# Changing a minibinder against rubrerythrin

The target is rubrerythrin, a bacterial non-heme iron protein. The site is a helical surface where small and nonpolar side chains lie among charged ones, next to a cysteine-bearing loop.

Target sequence: MKRWRCTVCGYVHVGEAPPEKCPNCGAPKEKFELLTATGPDLVDWNKIGVAKGTGFESDLEMQFKGECMEVGMYIAMARQAEREGYPEIAETMKRIAWEEAHHAARFAELLGDVVGESTEENLKKLVEGEAGANRGKKDIATRSKKEGQDAIHDAIHEACKDEARHCMAFYGLLKRYFPQA

Starting binder, 69 residues: MRRVFNLTRDEAEELYDEAKEFADYLRRMGDVDIELDDGDEPAVIIDADDPDVFEEMVEFAEYMLEVIR

At the start, the binder's first helix sets F22 and Y25 against target R165 and A169, while its second brings F60 and Y63 to target M168. Residues numbered above 69 always belong to the target, and lower numbers belong to the binder unless marked otherwise.

Nothing here is measured in a lab: the structures are predicted, and each effect is judged from the modelled interface. Each variant is made from the best design so far, called the template.

## 1. Y63L, V67L

Y63L and V67L, both in helix 2, give a predicted loss. Y63 hydrogen-bonds to N134 and lies against A164, C167 and M168, whereas leucine reaches only M168. L67 loses C160, and its backbone hydrogen bond moves from K138 to H157. Reduced coverage at either position may be the cost. The starting design remains the template.

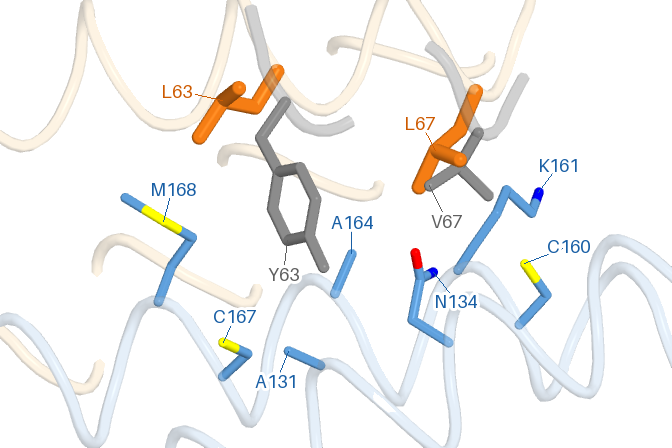
Y63L and V67L near target N134, C160, K161 and M168, with old side chains gray, new ones orange and target residues blue. Only one of the repeated predictions is pictured each time, with dashes for its possible hydrogen bonds; the text follows the consensus of the predictions, so the two can differ.

## 2. F22E, I68H

Combining F22E with I68H brings a large predicted loss, and the binder can no longer be placed reliably. F22 rests against R165, M168 and A169, while I68 only grazes the target from helix 2. A carboxylate probably suits the ring's largely nonpolar seat poorly, though I68H may contribute.

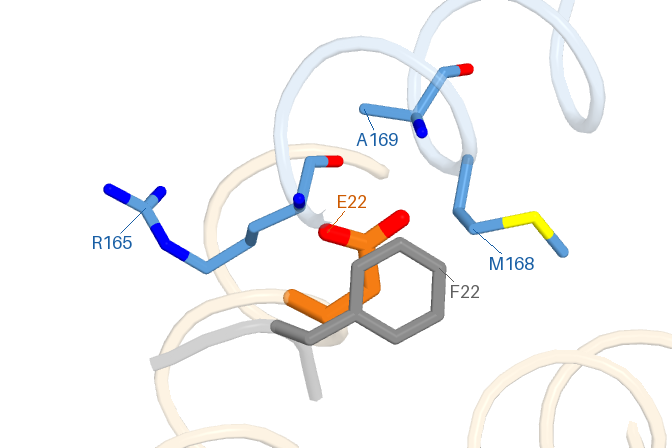
F22E beside target R165, M168 and A169.

## 3. E14Q, F22H

E14Q with F22H produces a large predicted loss, leaving no trustworthy pose. In helix 1, glutamine cannot keep E14's salt bridge to K161, and histidine offers M168 and A169 a smaller, more polar ring. Either difference could matter.

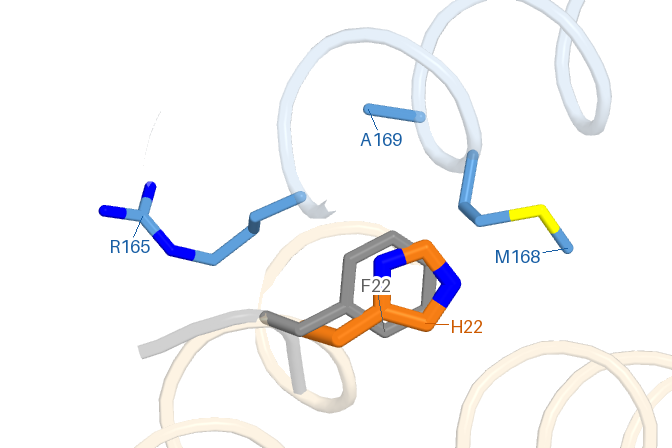
F22H with target R165, M168 and A169.

## 4. F22Y, L26F

F22Y and L26F yield a predicted gain and enter the template. Y22 keeps the old ring's contacts and adds a hydrogen bond to the M168 backbone. In the loop after helix 1, L26 has no consistent partner, but F26 reaches A169 and L173.

Both additions plausibly help, together outweighing losses that include the salt bridge from E18 to K161 and the hydrogen bond from R28 to target N24.

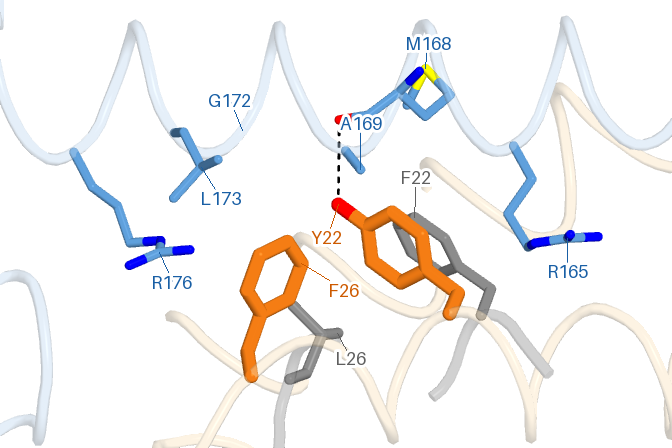
F22Y and L26F along target R165, M168, A169 and L173.

## 5. E14K, Y22G, E59R

The changes E14K, Y22G and E59R cause a large predicted loss, with the binder's position unresolved. Glycine removes the ring that covers M168 and A169 and may loosen helix 1. The two charge reversals take away the salt-bridge partners of K161 and K175. Their separate effects are unknown.

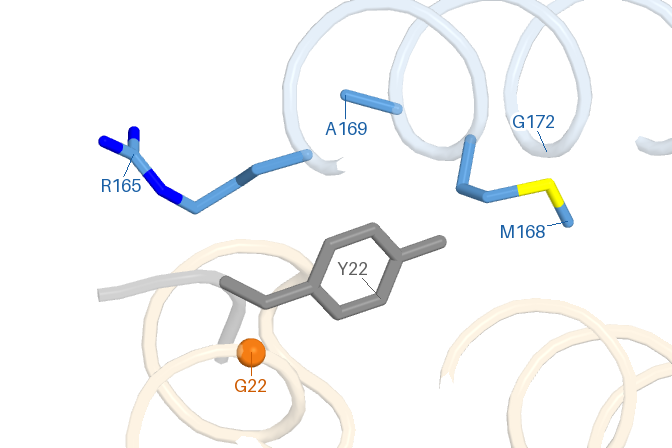
Y22G opposite target R165, M168, A169 and G172.

## 6. F26I, D50M, E56V

F26I, D50M and E56V add up to a large predicted loss, and no dependable complex emerges. In the template, F26 meets A169 and L173, loop residue D50 pairs with target K21, and E56 in helix 2 skims G172 and R176. Removing the ring, or two acids near basic residues, could explain the result.

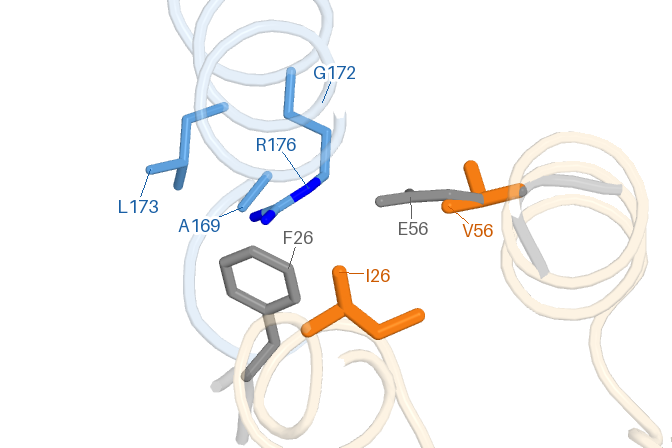
F26I and E56V laid onto the template's pose, near target A169, G172, L173 and R176.

## 7. R28N, M64E

With R28N and M64E, the predicted loss is large and the pose uncertain. Loop residue R28 lies against target C25 and R176, which a shorter asparagine may not reach. M64 in helix 2 sits among K161, A164 and R165. Despite the positive neighbours, that spot may favor a nonpolar group against their carbon chains.

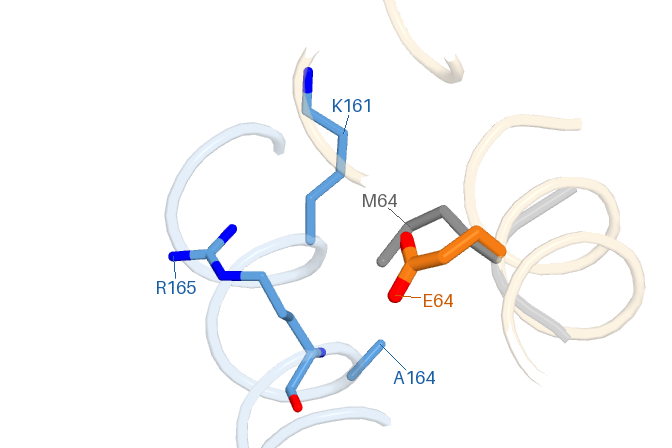
M64E overlaid on the template's pose, among target K161, A164 and R165.

## 8. E21R, F60M

E21R plus F60M gives a predicted gain, and this variant becomes the template. R21 still touches R165, now with like charges close together. M60 keeps M168 but gives up the phenylalanine's contact with R165. Elsewhere, Y63 picks up C167 and V67 loses A164. These contacts do not readily explain the gain.

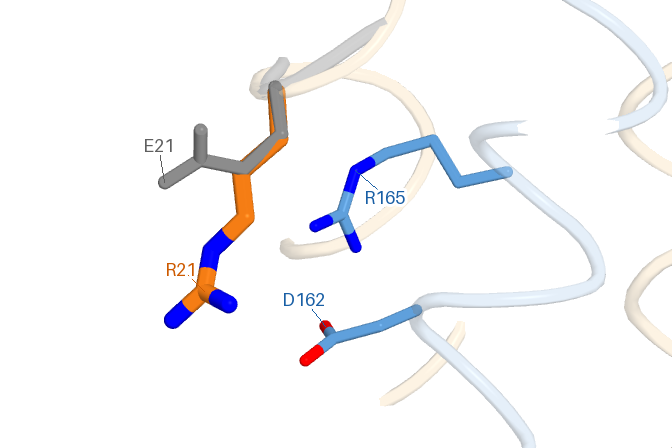
E21R next to target D162 and R165.

## 9. R27K, D50V, M60R

Introducing R27K, D50V and M60R leads to a large predicted loss without a reliable pose. In the template, loop residue R27 touches target C25, D50 pairs with target K21, and M60 meets M168. Placing a charge against that methionine is a plausible cause, as is losing the salt bridge.

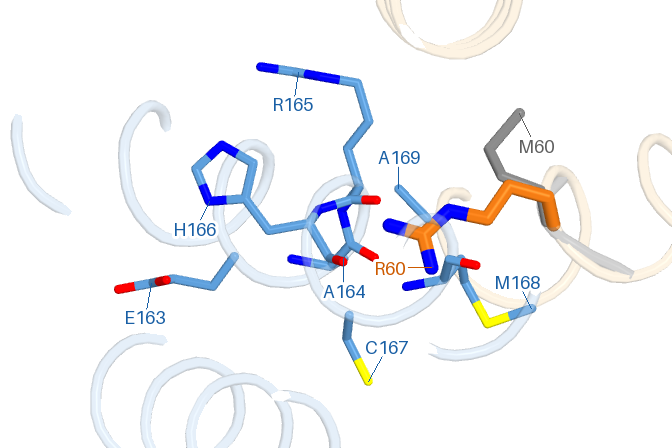
M60R superimposed on the template's pose, by target A164, R165 and M168.

## 10. R28K, E56F, Y63W

R28K, E56F and Y63W result in a large predicted loss, and the model cannot settle the binder's placement. Two changes affect partners of R176, which touches R28 and forms a salt bridge with E56. Tryptophan may also be too bulky for Y63's place between N134, A164, C167 and M168.

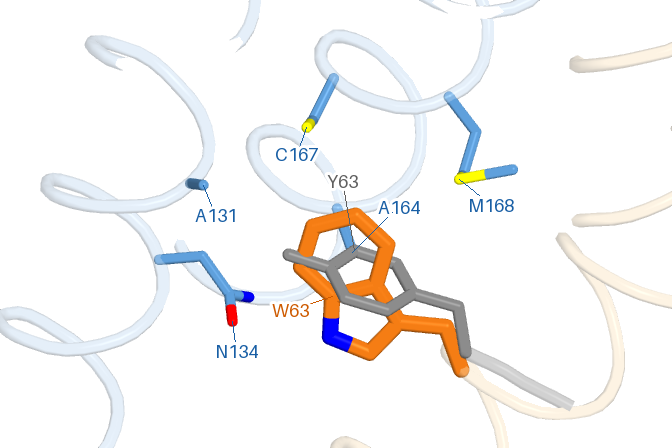
Y63W amid target N134, A164, C167 and M168.

## 11. E14S, F26Y, E56W

For E14S, F26Y and E56W, the prediction is a large loss. S14 hydrogen-bonds to K161 but loses the salt bridge and the bond to H157. W56 leans on R176 without the former charge pairing. Y26 keeps the ring's contacts, adding R176 and a hydrogen bond to the A169 backbone. The lost salt bridges may outweigh these additions.

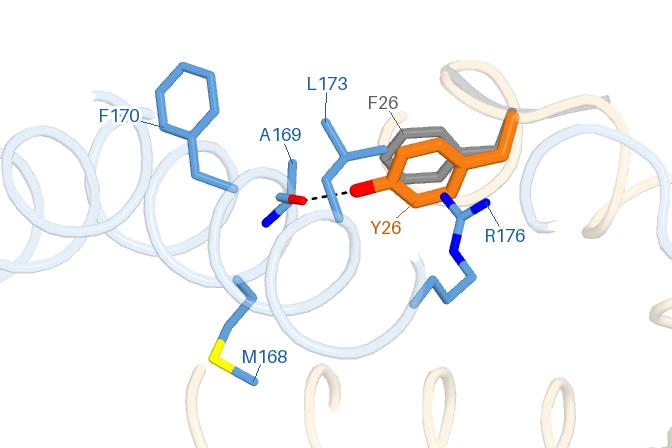
F26Y facing target A169, L173 and R176.

## 12. E14A, V67I

E14A and V67I incur a large predicted loss. Alanine only brushes K161, giving up both the salt bridge and the H157 hydrogen bond, and E18 also loses its packing against K161. I67 retains C160 and K161, while its backbone hydrogen bond switches from K138 to H157. The missing glutamate is a likely factor, but extra bulk at 67 may also count.

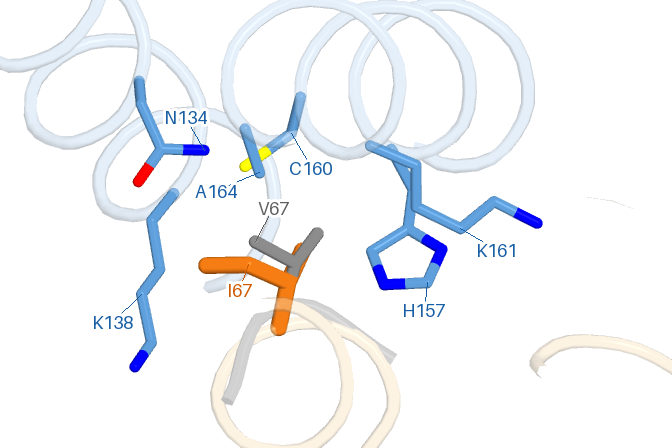
V67I near target K138, H157, C160 and K161.

## 13. R27Q, D52E, E59R

Together, R27Q, D52E and E59R bring a predicted gain, and all are carried into the template. Q27 stays against target C25 and adds a hydrogen bond to target N24, whose backbone now also bonds to that of R28.

In helix 2, E52 loses the salt bridge to target K21, and position 59 trades its bridge to K175 for contact with Y171. A better fit between the two loops may more than repay those bridges.

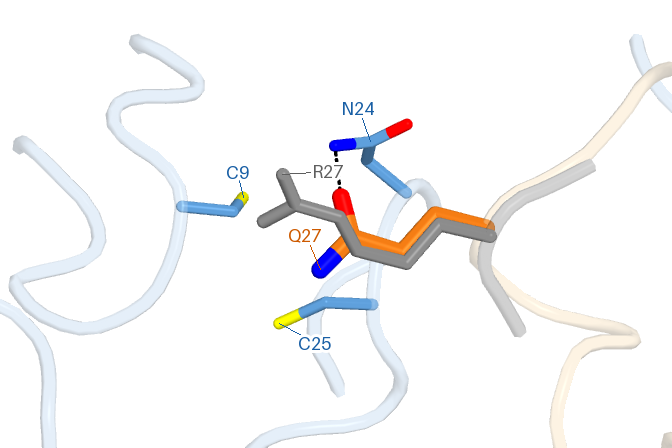
R27Q beside target C9, N24 and C25.

## 14. F26Y, M64F

F26Y paired with M64F shows a large predicted loss, with no credible pose to inspect. Tyrosine adds a hydroxyl where F26 meets nonpolar A169 and L173. Phenylalanine puts a rigid ring where flexible M64 fits among K161, A164 and R165. Either could disturb a close fit.

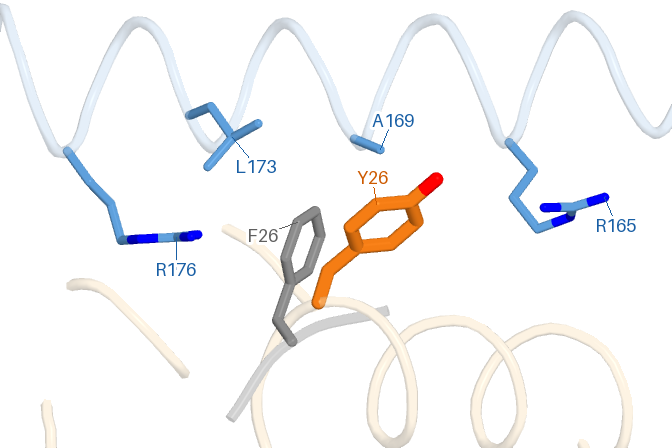
F26Y with target R165, A169, L173 and R176.

## 15. F26L, V67I

The F26L and V67I variant suffers a large predicted loss, and its placement is unclear. Both changes preserve nonpolar character, which suggests that shape matters. Leucine at 26 makes no lasting contact in the starting design, and isoleucine may crowd V67's seat on C160 and K161.

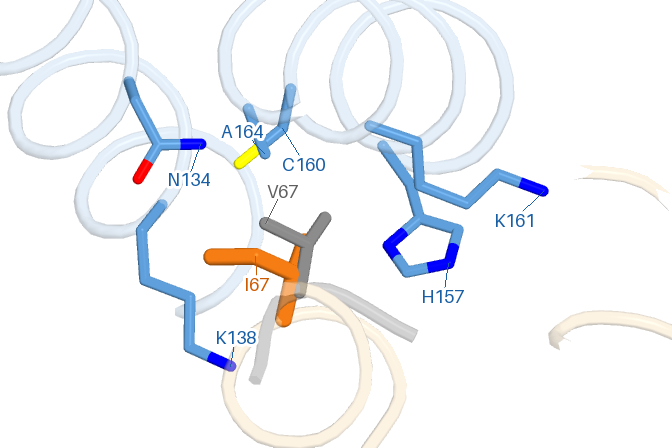
V67I among target K138, C160, K161 and A164.

## 16. Y22F, Y25E, Y63L

Y22F, Y25E and Y63L lead to a large predicted loss. F22 keeps its packing but cannot bond to the M168 backbone. E25 forms a salt bridge with R165 in place of the tyrosine's hydrogen bond and its contact with R165 and A169. L63 loses A164 and C167. The new charge pair apparently cannot replace what the tyrosines supply.

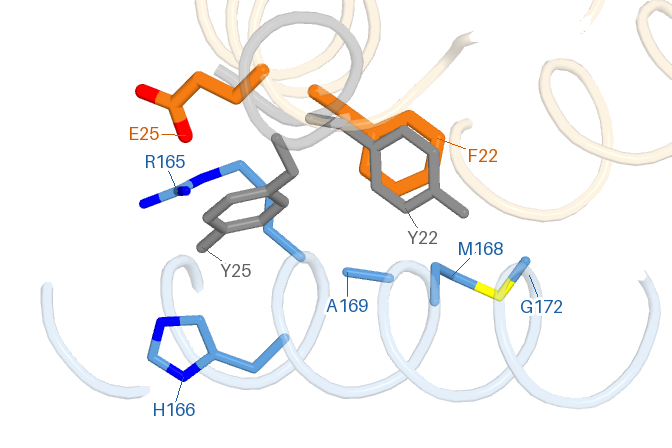
Y22F and Y25E across from target R165, M168 and A169.

## 17. Y25I, R59E

Y25I with R59E registers a large predicted loss. Isoleucine loses Y25's hold on R165 and scarcely reaches A169. E59 leaves Y171 and restores the K175 salt bridge. Since earlier templates carry E59, the missing tyrosine seems the likelier cause, though neither change is tested alone.

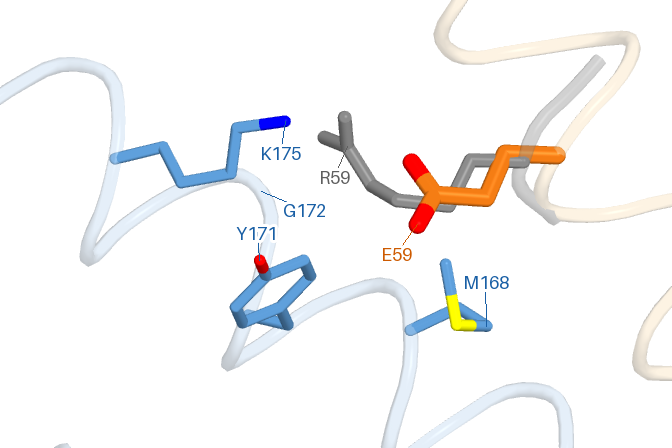
R59E near target Y171 and K175.

## 18. E52D, E56W

E52D and E56W give a large predicted loss. Position 52 goes from a faint contact with target K21 to no stable partner. W56 lies against R176 instead of forming a salt bridge. Farther away, Q27 loses target N24 and C25, and E14 loses its bond to H157, suggesting a wider shift of the binder.

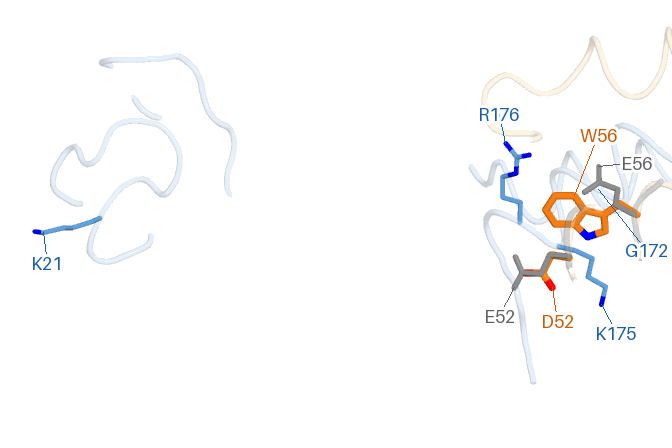
E52D and E56W with target K21, G172, K175 and R176.

## The final design

The best design is variant 13, a large predicted gain over the start, with a confidently modelled interface. It carries E21R, F22Y, L26F, R27Q, D52E, E59R and F60M.

Final sequence: MRRVFNLTRDEAEELYDEAKRYADYFQRMGDVDIELDDGDEPAVIIDADDPEVFEEMVRMAEYMLEVIR

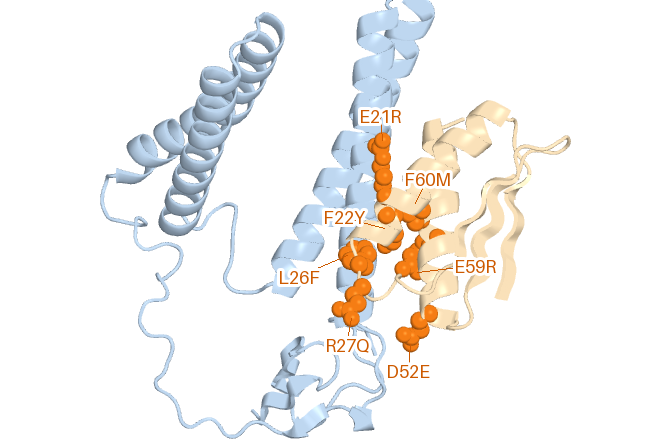
The final complex, with the target pale blue, the binder pale orange and side chains that differ from the start as orange spheres.

## What this target wants

Every variant combines changes, so preferences at single positions are inferences. At the centre, the predictions favor aromatic rings along the target helix from A164 to L173: Y22 bonding to the M168 backbone, Y25 on R165, F26 over A169 and L173, and Y63 across A164, C167 and M168. Beside them, they favor the flexible or compact nonpolar side chains M60, M64 and V67.

At the rim, they favor acids facing basic target residues: E14 with K161, D50 with target K21, and E56 with R176. The preferred design also has neutral Q27 bonding to target N24 and R59 against Y171, while the salt bridges from positions 52 and 59 appear dispensable.

The predictions argue against replacing those four central rings with smaller side chains, putting charge at 22, 25, 60 or 64, adding bulk at 26, 63, 64 or 67, and removing the acids at 14, 50 or 56.